# An antibody Fv against a Halocynthiibacter thioredoxin family protein

A tryptophan sitting just ahead of the Cys-Thr-Thr-Cys motif is the landmark of this site on a thioredoxin family protein from Halocynthiibacter. The structures here are predictions, and every change in binding is a model's estimate rather than a measurement.

Target: MKRRDFIAGAILAVSLPFAAISGETVEYKPGLVDEALAEGKTVFVDFGTDWCTTCAAQKRAVEALRDENPAYDDAITFVYVNWDQYSKDALSKRLKIPRRSVLVALRGNTEIGRVTLGTSKKEIKALLDAALASS

Starting Fv: VH: EVKLVESGGGLVKPGGSLKLSCAASGFTISSTAISWVRQTPEKRLEWVATISIDGSTTYSLDSVKGRFTFFRDNARNTLYLQMSSLRSEDTAMYFCSRLDDDKGLVYWGQGTLVTVSS VL: DVLMTQTPLSLPVGLGDQASISCRSSQSLLRYEDYIFLEWYLQKPGQSPKLLIYKASNRASGVPDRFSGSGSGTDFTLKISRVEAEDLGVYYCFQNLQPPFTFGGGTKLEIK

The two are predicted to dock like this:
């Protein structure tokens, strides 16, 4: 295995990583999560609503953690699912999402873990770290 | 001690306007969702609106959309409800309440009365 | 919209009696196993409503154990095992599943 072949191509491609990667969270549409999983991506899904206090606290913790460690954005695709709109959607049904304020990490056909109602930075970091390790 | 105090109610003619206040103490409104709930003269309770934590989104009854506008003033720890184009069916005691998405409407103010009459 | 129907509208009781109040929703308030989007509130005379029960059966802080909630899906019951004078007022069920959030029509618990 030649080290130079990986370095030359990877370094130049990585030198343009600013292309709107940091802090991005994709708004869900039906099929989006399944497509990302089929492409081999690790997906972190926020099932929430805009009025939900616990959802907002979870979102702040996730944003703070992403700001502190850019590796999350490099390895993980972040998706927001409005649970008021999509609670009966195929994704929500398959994952049996029982309420708003649920964070779920997914890869392939596996659920890495979830946080239900928890808002602590420590608990949410544990889920992000597990997702990162699976990447 | 957590407290919510509504004010600004009164008597107004149909088509008129009022501005209600919901002053909070014992907690910071910038970290919570606040709902408006009204109680009709028939003692029915009706959820009116919930304002998102950052104030950017309001969920409300269709019947009040375009007539009721909601603001946060985090510096004054106060939520406002600007009512316009008032109708007789808007007559109610108006409460604000702190919404906990796990435990519901946990703290309620004492209410402020709005009467819409000719 | 989720319609909430309470019965009875008025419930006269003697002090020390058991009371039972029914609430029905037009849609299931259970999506999966653990969370039921049903709450009960009490409004005592001259007061604001106060949370009694959340998740159909969980008593809020400070609520005596003579209050119990039960039910799932679309049918819910609030029971008061031994009515005391402080329990008199109007009871409301409430769904917090989806906007618009809705209350039942209320049940007035009053002295015979």
């Amino acid at each position: 295995m030649k080290r130079r072949d990986f370095i030359a191509g990877a370094i130049l491609a990585v030198s343009l990583p600013f292309a709107a990667i940091s802090g991005e969270t994709v708004e869900y549409k039906p099929g989006l999560v399944d497509e990302a999983l089929a492409e081999g991506k690790t997906v972190f899904v926020d099932f929430g609503t805009d009025w939900c206090t616990t959802c907002a606290a979870q979102k702040r913790a996730v944003e703070a953690l992403r700001d502190e460690n850019p590796a999350y954005d490099d390895a993980i695709t972040f998706v927001y699912v409005n649970w008021d709109q999509y609670s009966k959607d195929a994704l929500s049904k398959r994952l049996k999402i029982p309420r708003r304020s649920v964070l779920v990490a997914l890869r392939g056909n596996t659920e890495i873990g979830r946080v239900t109602l928890g808002t602590s930075k420590k608990e949410i970091k544990a889920l992000l770290d597990a997702a990162l390790a699976s990447s | 001690e957590v407290k919510l105090v509504e004010s600004g109610g009164g008597l107004v003619k149909p088509g008129g306007s009022l501005k209600l206040s919901c002053a909070a103490s014992g907690f910071t409104i910038s970290s919570t969702a606040i709902s408006w709930v009204r109680q009709t003269p028939e003692k029915r309770l009706e959820w009116v609106a919930t304002i998102s934590i950052d104030g950017s989104t309001t969920y409300s009854l269709d019947s009040v959309k375009g007539r009721f506008t909601f603001f946060r003033d985090n510096a004054r720890n106060t939520l406002y409800l600007q009512m316009s184009s008032l109708r007789s069916e808007d007559t109610a005691m108006y409460f604000c309440s702190r919404l906990d998405d796990d435990k519901g409407l946990v703290y309620w103010g004492q209410g402020t009365l709005v009467t819409v009459s000719s | 919209d989720v319609l909430m129907t309470q019965t009875p509208l008025s419930l006269p009781v003697g002090l020390g009696d058991q009371a039972s109040i029914s609430c029905r929703s037009s849609q299931s308030l259970l999506r999966y196993e653990d969370y039921i989007f049903l709450e009960w509130y009490l409004q005592k005379p001259g007061q604001s409503p106060k949370l009694l029960i959340y998740k159909a059966s969980n008593r809020a802080s400070g609520v005596p154990d003579r209050f119990s909630g039960s039910g799932s899906g679309t049918d819910f019951t609030l029971k008061i095992s031994r009515v005391e004078a402080e329990d008199l007022g109007v009871y409301y069920c409430f769904q917090n599943l989806q906007p618009p959030f809705t209350f039942g029509g209320g049940t007035k618990l009053e002295i015979k």

Numbering runs sequentially along each chain. Antibody residues are always marked heavy or light, and unmarked residues belong to the target. At the start, the heavy chain covers Asp50, Trp51 and the motif, while the light chain lies mostly against Trp83 and the loop from Lys96 to Arg100.

## The two sides of the site

Step 1, heavy S52R + light Y35F, comes out far behind the starting design in the prediction. Heavy Ser52 originally rests against Asp50, and light Tyr35 hydrogen-bonds to Arg99. The variant cannot be placed reliably, so neither the added bulk nor the missing hydroxyl can be blamed.

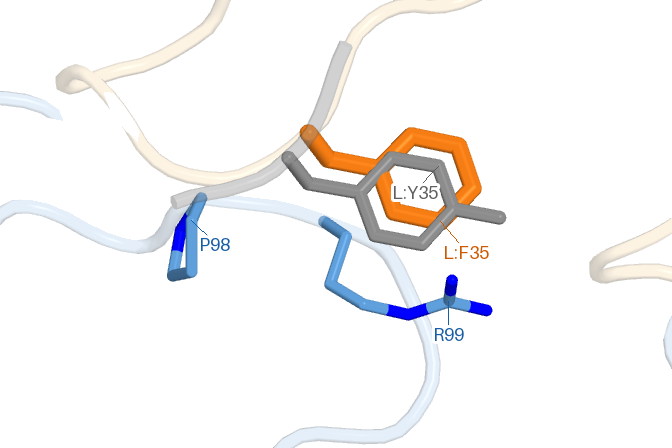
Light Y35F near Pro98 and Arg99, with the old side chain gray, the new one orange and target residues blue. Dashes in these pictures mark polar contacts in a single prediction; only those that persist from model to model count as bonds in the text.

Step 2 is heavy A33R, and predicted affinity decreases. The alanine in CDR-H1 only grazes Trp51 and Thr53. Arginine hydrogen-bonds to Thr54, but the pose shifts, pulling heavy Leu99 off Trp51 and heavy Asp101 off Cys52. There is probably too little room for it. The starting design remains the running best.

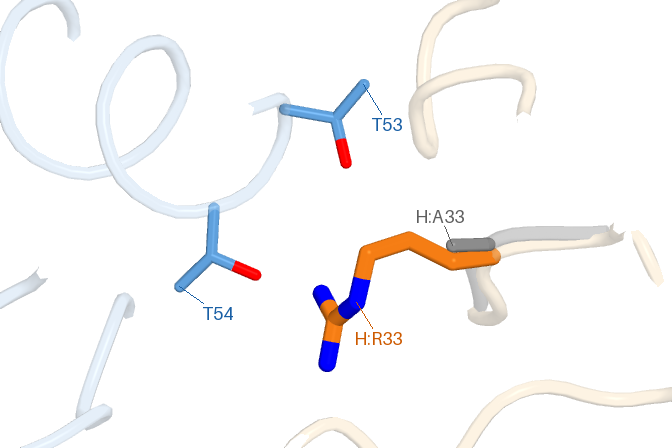
Heavy A33R near Thr53 and Thr54, with the old binder laid onto the new pose.

## The light chain near Trp83 and Arg100

With light R31M in step 3, computed binding goes up. The arginine in CDR-L1 touches Trp83; methionine keeps that contact and adds Pro98. A flexible, uncharged side chain plausibly suits these nonpolar rings better, especially beside a basic loop. This becomes the running best.

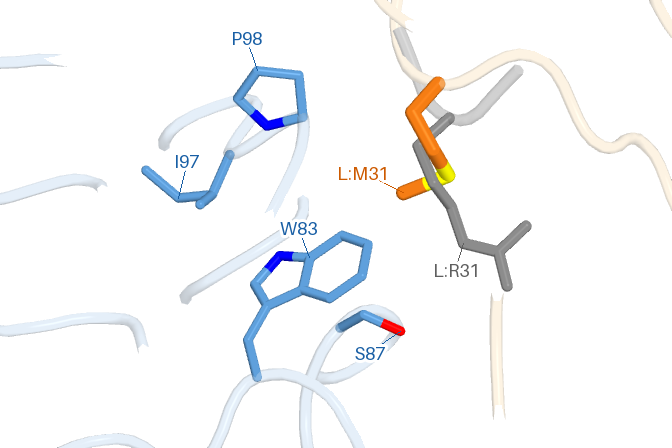
Light R31M with Trp83, Ser87, Ile97 and Pro98.

Step 4 adds light N96G, which comes out ahead in the prediction and is kept. This CDR-L3 position hydrogen-bonds to Arg100 through its backbone both before and after, so the local contact does not explain the gain. A small resettling may help, as the heavy Ala33 backbone now bonds to Thr53 and light Tyr32 reaches Lys93.

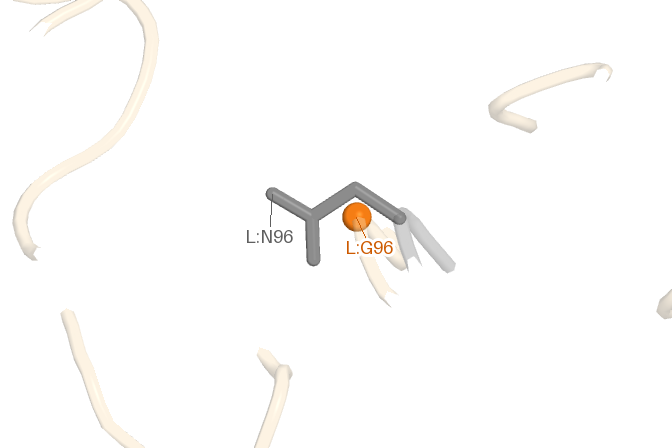
Light N96G, with no target residue close enough to be drawn.

## CDR-H2 and CDR-L1

In step 5, heavy T50Q + heavy S52N, predicted affinity decreases sharply. Heavy Gln50 still meets Trp51, and heavy Asn52 touches Trp51 as well as Asp50. However, heavy Ile53 loses its backbone hydrogen bond with Asp50. The larger pair may push the loop out of position, though their effects cannot be separated.

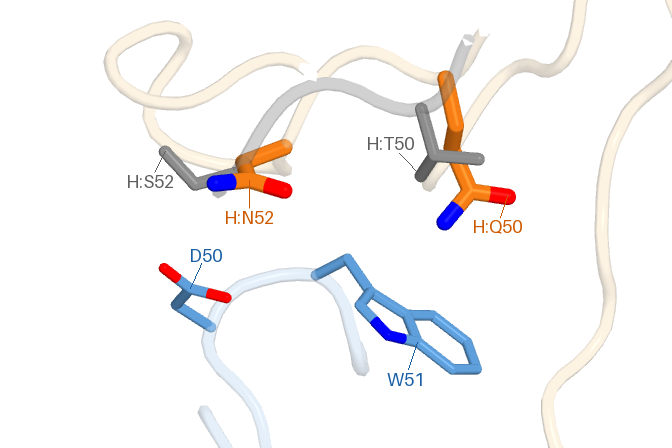
Heavy T50Q and heavy S52N beside Asp50 and Trp51.

Light D34E, step 6, leaves computed binding about level. Either acid lies against Pro98, so the extra methylene finds nothing new, and light Tyr32 slips off Lys93. The running best keeps the aspartate.

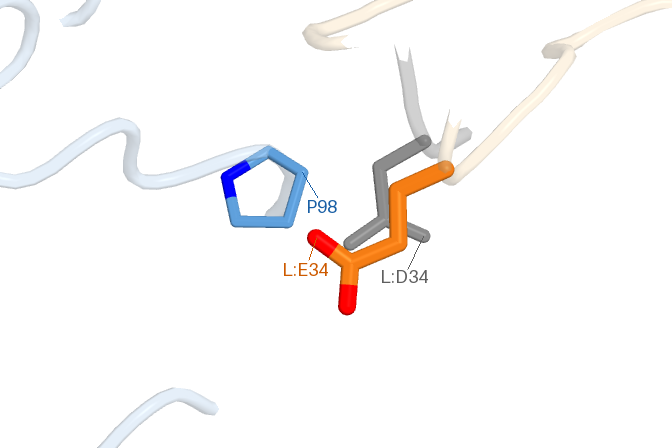
Light D34E next to Pro98.

Step 7, light M31W, scores below the running best in the model. Tryptophan keeps methionine's contacts with Trp83 and Pro98 and extends to Ser87 and Lys88. Meanwhile, light Tyr32 leaves Lys93 and light Asp34 leaves Pro98, suggesting that the rigid ring gains its surface by displacing neighbors.

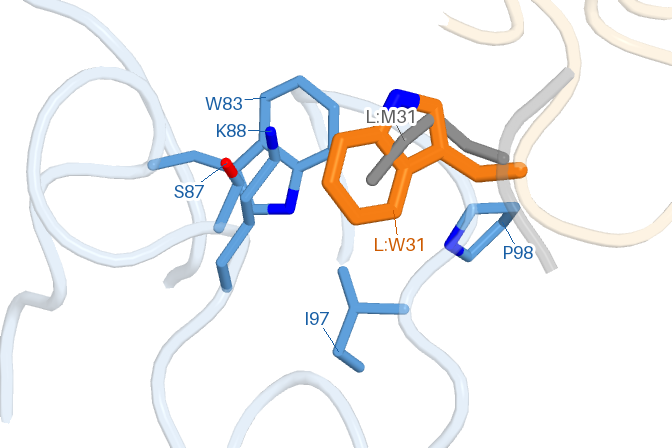
Light M31W among Trp83, Ser87, Lys88, Ile97 and Pro98.

Computed binding goes down steeply with heavy T57G in step 8. The threonine only brushes Asp50 and glycine makes no lasting contact, which hardly accounts for so large a drop. Glycine may loosen CDR-H2, since heavy Tyr59 also loses its hydrogen bond to Asp50.

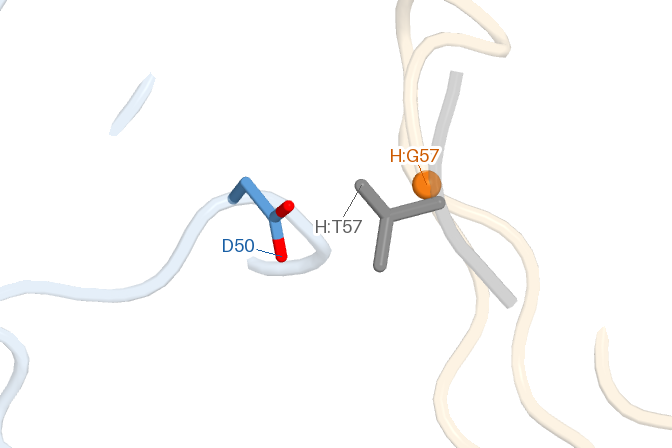
Heavy T57G near Asp50.

## The aromatic contacts

Step 9 combines heavy Y59F + light Y35G and comes out far behind in the prediction. Phenylalanine stays against Trp51 but lacks the hydroxyl that bonds to Asp50. Glycine gives up the hydrogen bond and packing that light Tyr35 offers Arg99, and scarcely reaches Pro98. Either loss could be responsible.

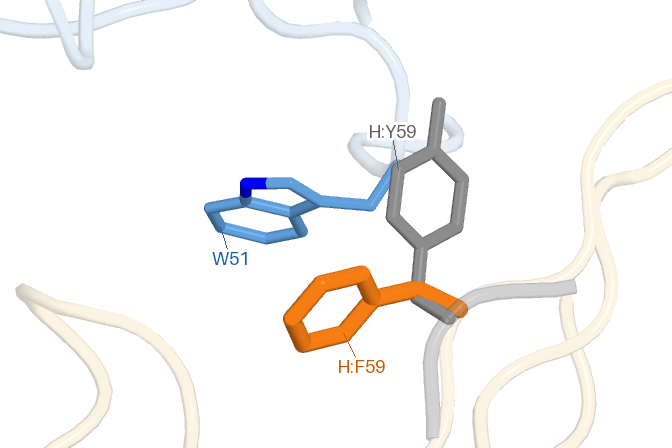
Heavy Y59F beside Trp51, with the old binder laid onto the new pose.

For step 10, light Y32I + light F101W, predicted affinity decreases by a wide margin. Light Tyr32 bonds to the Ser87 backbone and lies along Lys93, Lys96, Ile97 and Pro98, whereas isoleucine retains only Lys96 and Pro98. Light Trp101 meets Trp51 just as the phenylalanine does. The visible damage is at the tyrosine, but the tryptophan may contribute.

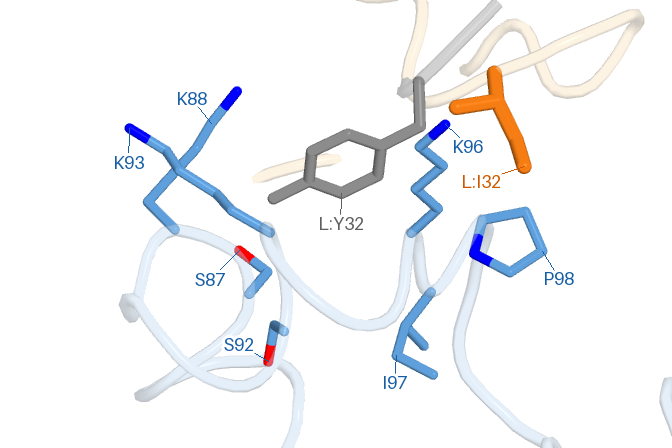
Light Y32I with Ser87, Lys88, Ser92, Lys93, Lys96, Ile97 and Pro98.

## The heavy chain from Asp50 to Arg60

Step 11 is heavy S31D, and the model scores it about even with the running best. The serine in CDR-H1 is only marginally in touch with Thr53 and Arg60, while aspartate forms a salt bridge with Arg60. That pairing may just repay the cost of stripping water from the charges. It is not carried forward.

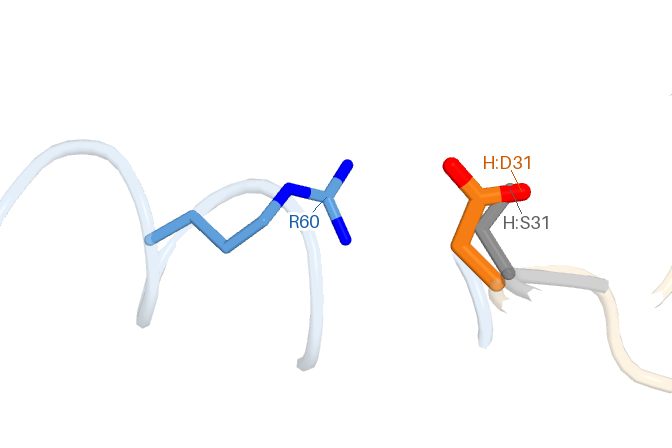
Heavy S31D beside Arg60.

Heavy I53W + heavy Y59A, step 12, sends computed binding far down. Heavy Ile53 bonds backbone to backbone with Asp50 and nestles against Trp51, Cys52 and Ala56; tryptophan keeps only Ala56. Heavy Ala59 falls short of both Asp50 and Trp51. Together they remove much of CDR-H2's hold, in unknown shares.

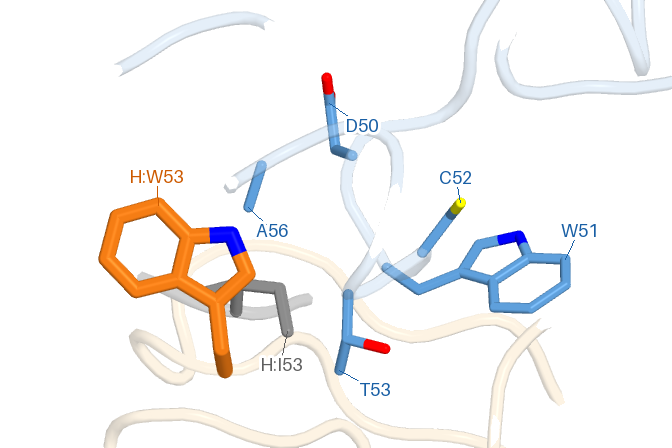
Heavy I53W with Asp50, Trp51, Cys52, Thr53 and Ala56.

## The basic loop and the rim

Step 13, light Y32T, scores far below the running best in the model. Threonine touches only Pro98, losing the Ser87 hydrogen bond and the contacts with Lys93, Lys96 and Ile97. This substitution stands alone, so the position itself matters. Tyrosine's reach and flat ring seem hard for a short, branched side chain to replace, even one with a hydroxyl.

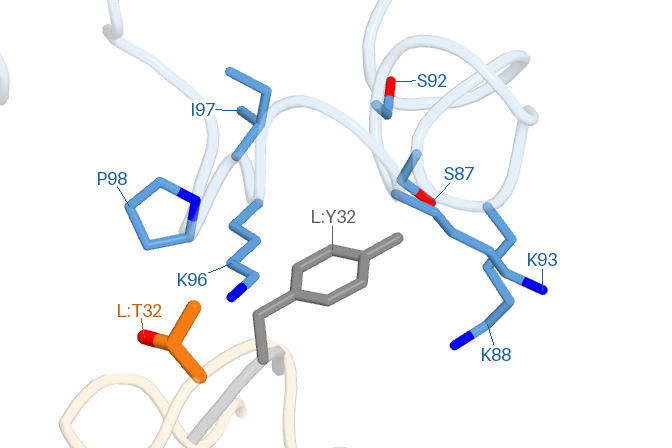
Light Y32T with Ser87, Lys88, Ser92, Lys93, Lys96, Ile97 and Pro98.

Predicted affinity increases in step 14, heavy S31Q + light G96D. Glutamine lies along Arg60 and hydrogen-bonds to it, where serine hardly reaches. Light Asp96 keeps glycine's backbone bond to Arg100, and its charge may suit the basic loop. Nearby, light Gln98 gains Asp84 and light Pro99 gains Trp51. Neither substitution can take sole credit, and both join the running best.

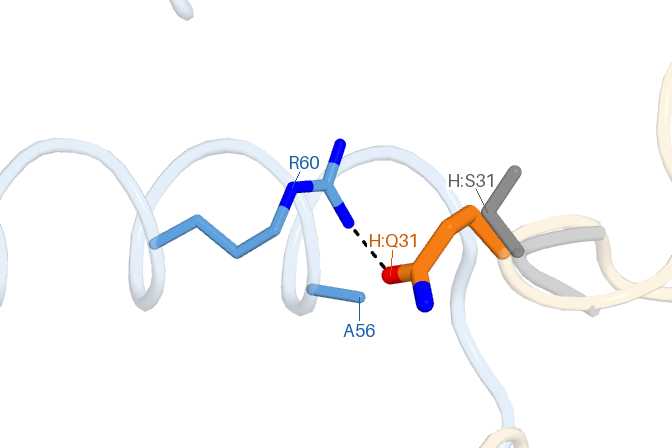
Heavy S31Q near Ala56 and Arg60.

## CDR-H3, CDR-H1 and the cysteine motif

Step 15, heavy D101S + light Y35R, finishes far behind in the prediction. Heavy Asp101 in CDR-H3 hydrogen-bonds to the side chain and backbone of Thr54, and through its own backbone to Arg99. Serine merely touches Trp51 and Cys52. Light Arg35 replaces a hydrogen bond to Arg99 with a like charge beside it. Both changes look costly.

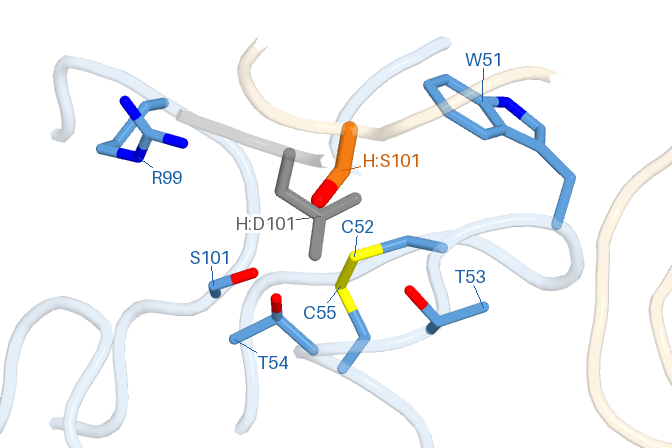
Heavy D101S with Trp51, Cys52, Thr53, Thr54, Cys55, Arg99 and Ser101.

With heavy A33L in step 16, computed binding goes down heavily. Alanine now sits against Trp51 with its backbone bonded to Thr53. Leucine touches Trp51, Cys52 and Thr53, but that bond disappears, and heavy Thr50 and heavy Ile53 come off Trp51. As with arginine here, crowding is the likely cause.

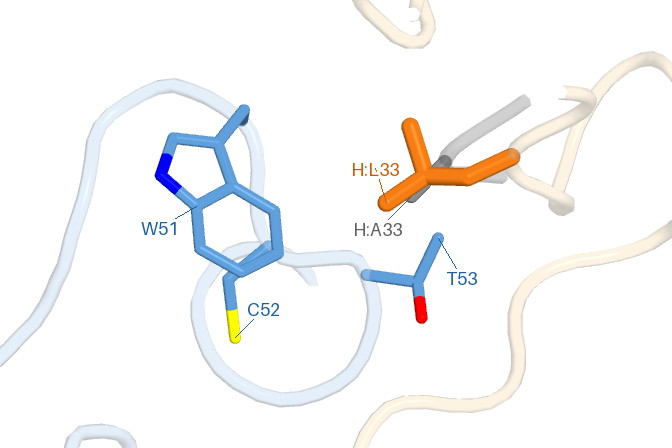
Heavy A33L against Trp51, Cys52 and Thr53.

Step 17, heavy Q31W, leaves predicted affinity essentially unchanged. Tryptophan lies against Arg60 without glutamine's hydrogen bond, so either the ring compensates or that bond is worth little. The glutamine stays.

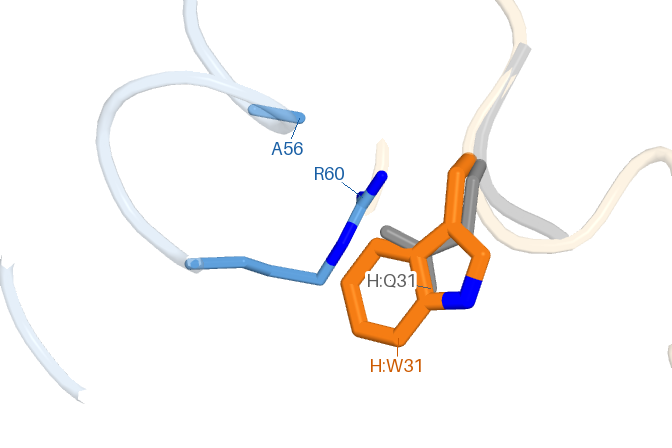
Heavy Q31W near Ala56 and Arg60.

## What this target wants

The overall best is the step 14 design, carrying heavy S31Q + light R31M + light N96D relative to the start. It comes out far ahead of the starting Fv in the prediction, with a confidently modelled interface.

Final Fv: VH: EVKLVESGGGLVKPGGSLKLSCAASGFTISQTAISWVRQTPEKRLEWVATISIDGSTTYSLDSVKGRFTFFRDNARNTLYLQMSSLRSEDTAMYFCSRLDDDKGLVYWGQGTLVTVSS VL: DVLMTQTPLSLPVGLGDQASISCRSSQSLLMYEDYIFLEWYLQKPGQSPKLLIYKASNRASGVPDRFSGSGSGTDFTLKISRVEAEDLGVYYCFQDLQPPFTFGGGTKLEIK

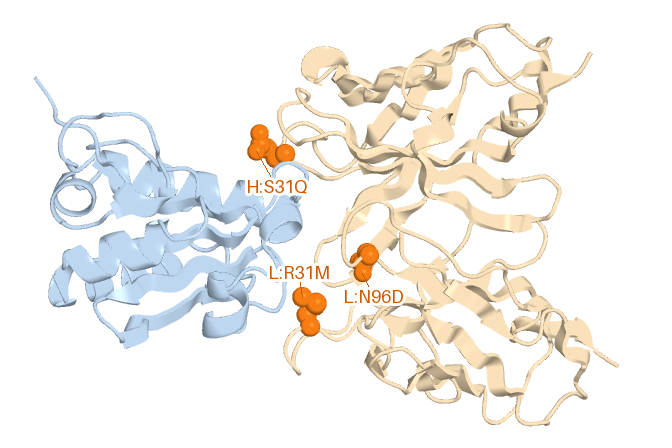
The final complex, with the target pale blue, the binder pale orange and side chains that differ from the start as orange spheres.

Around Asp50, Trp51 and the cysteine motif, the predictions favor a close fit: a small side chain at heavy 33 and threonine rather than glycine at heavy 57. They also favor keeping compact heavy Thr50 and heavy Ser52, hydrophobic heavy Ile53, and the hydrogen bonds of heavy Tyr59 and heavy Asp101, although these were changed only in pairs.

On the other side, the predictions favor tyrosine at light 32 to span Ser87 and the lysines, and a flexible nonpolar residue at light 31 against Trp83 and Pro98. Light Tyr35 appears suited to Arg99, again on paired evidence. Light 96 bonds through its backbone and accepts glycine or aspartate, while heavy 31 and light 34 tolerate the alternatives tried.

The predictions argue against added bulk near Trp51, trimming the tyrosines and, more tentatively, positive charge facing the basic loop. A new contact tends not to pay when it dislodges the contacts around it.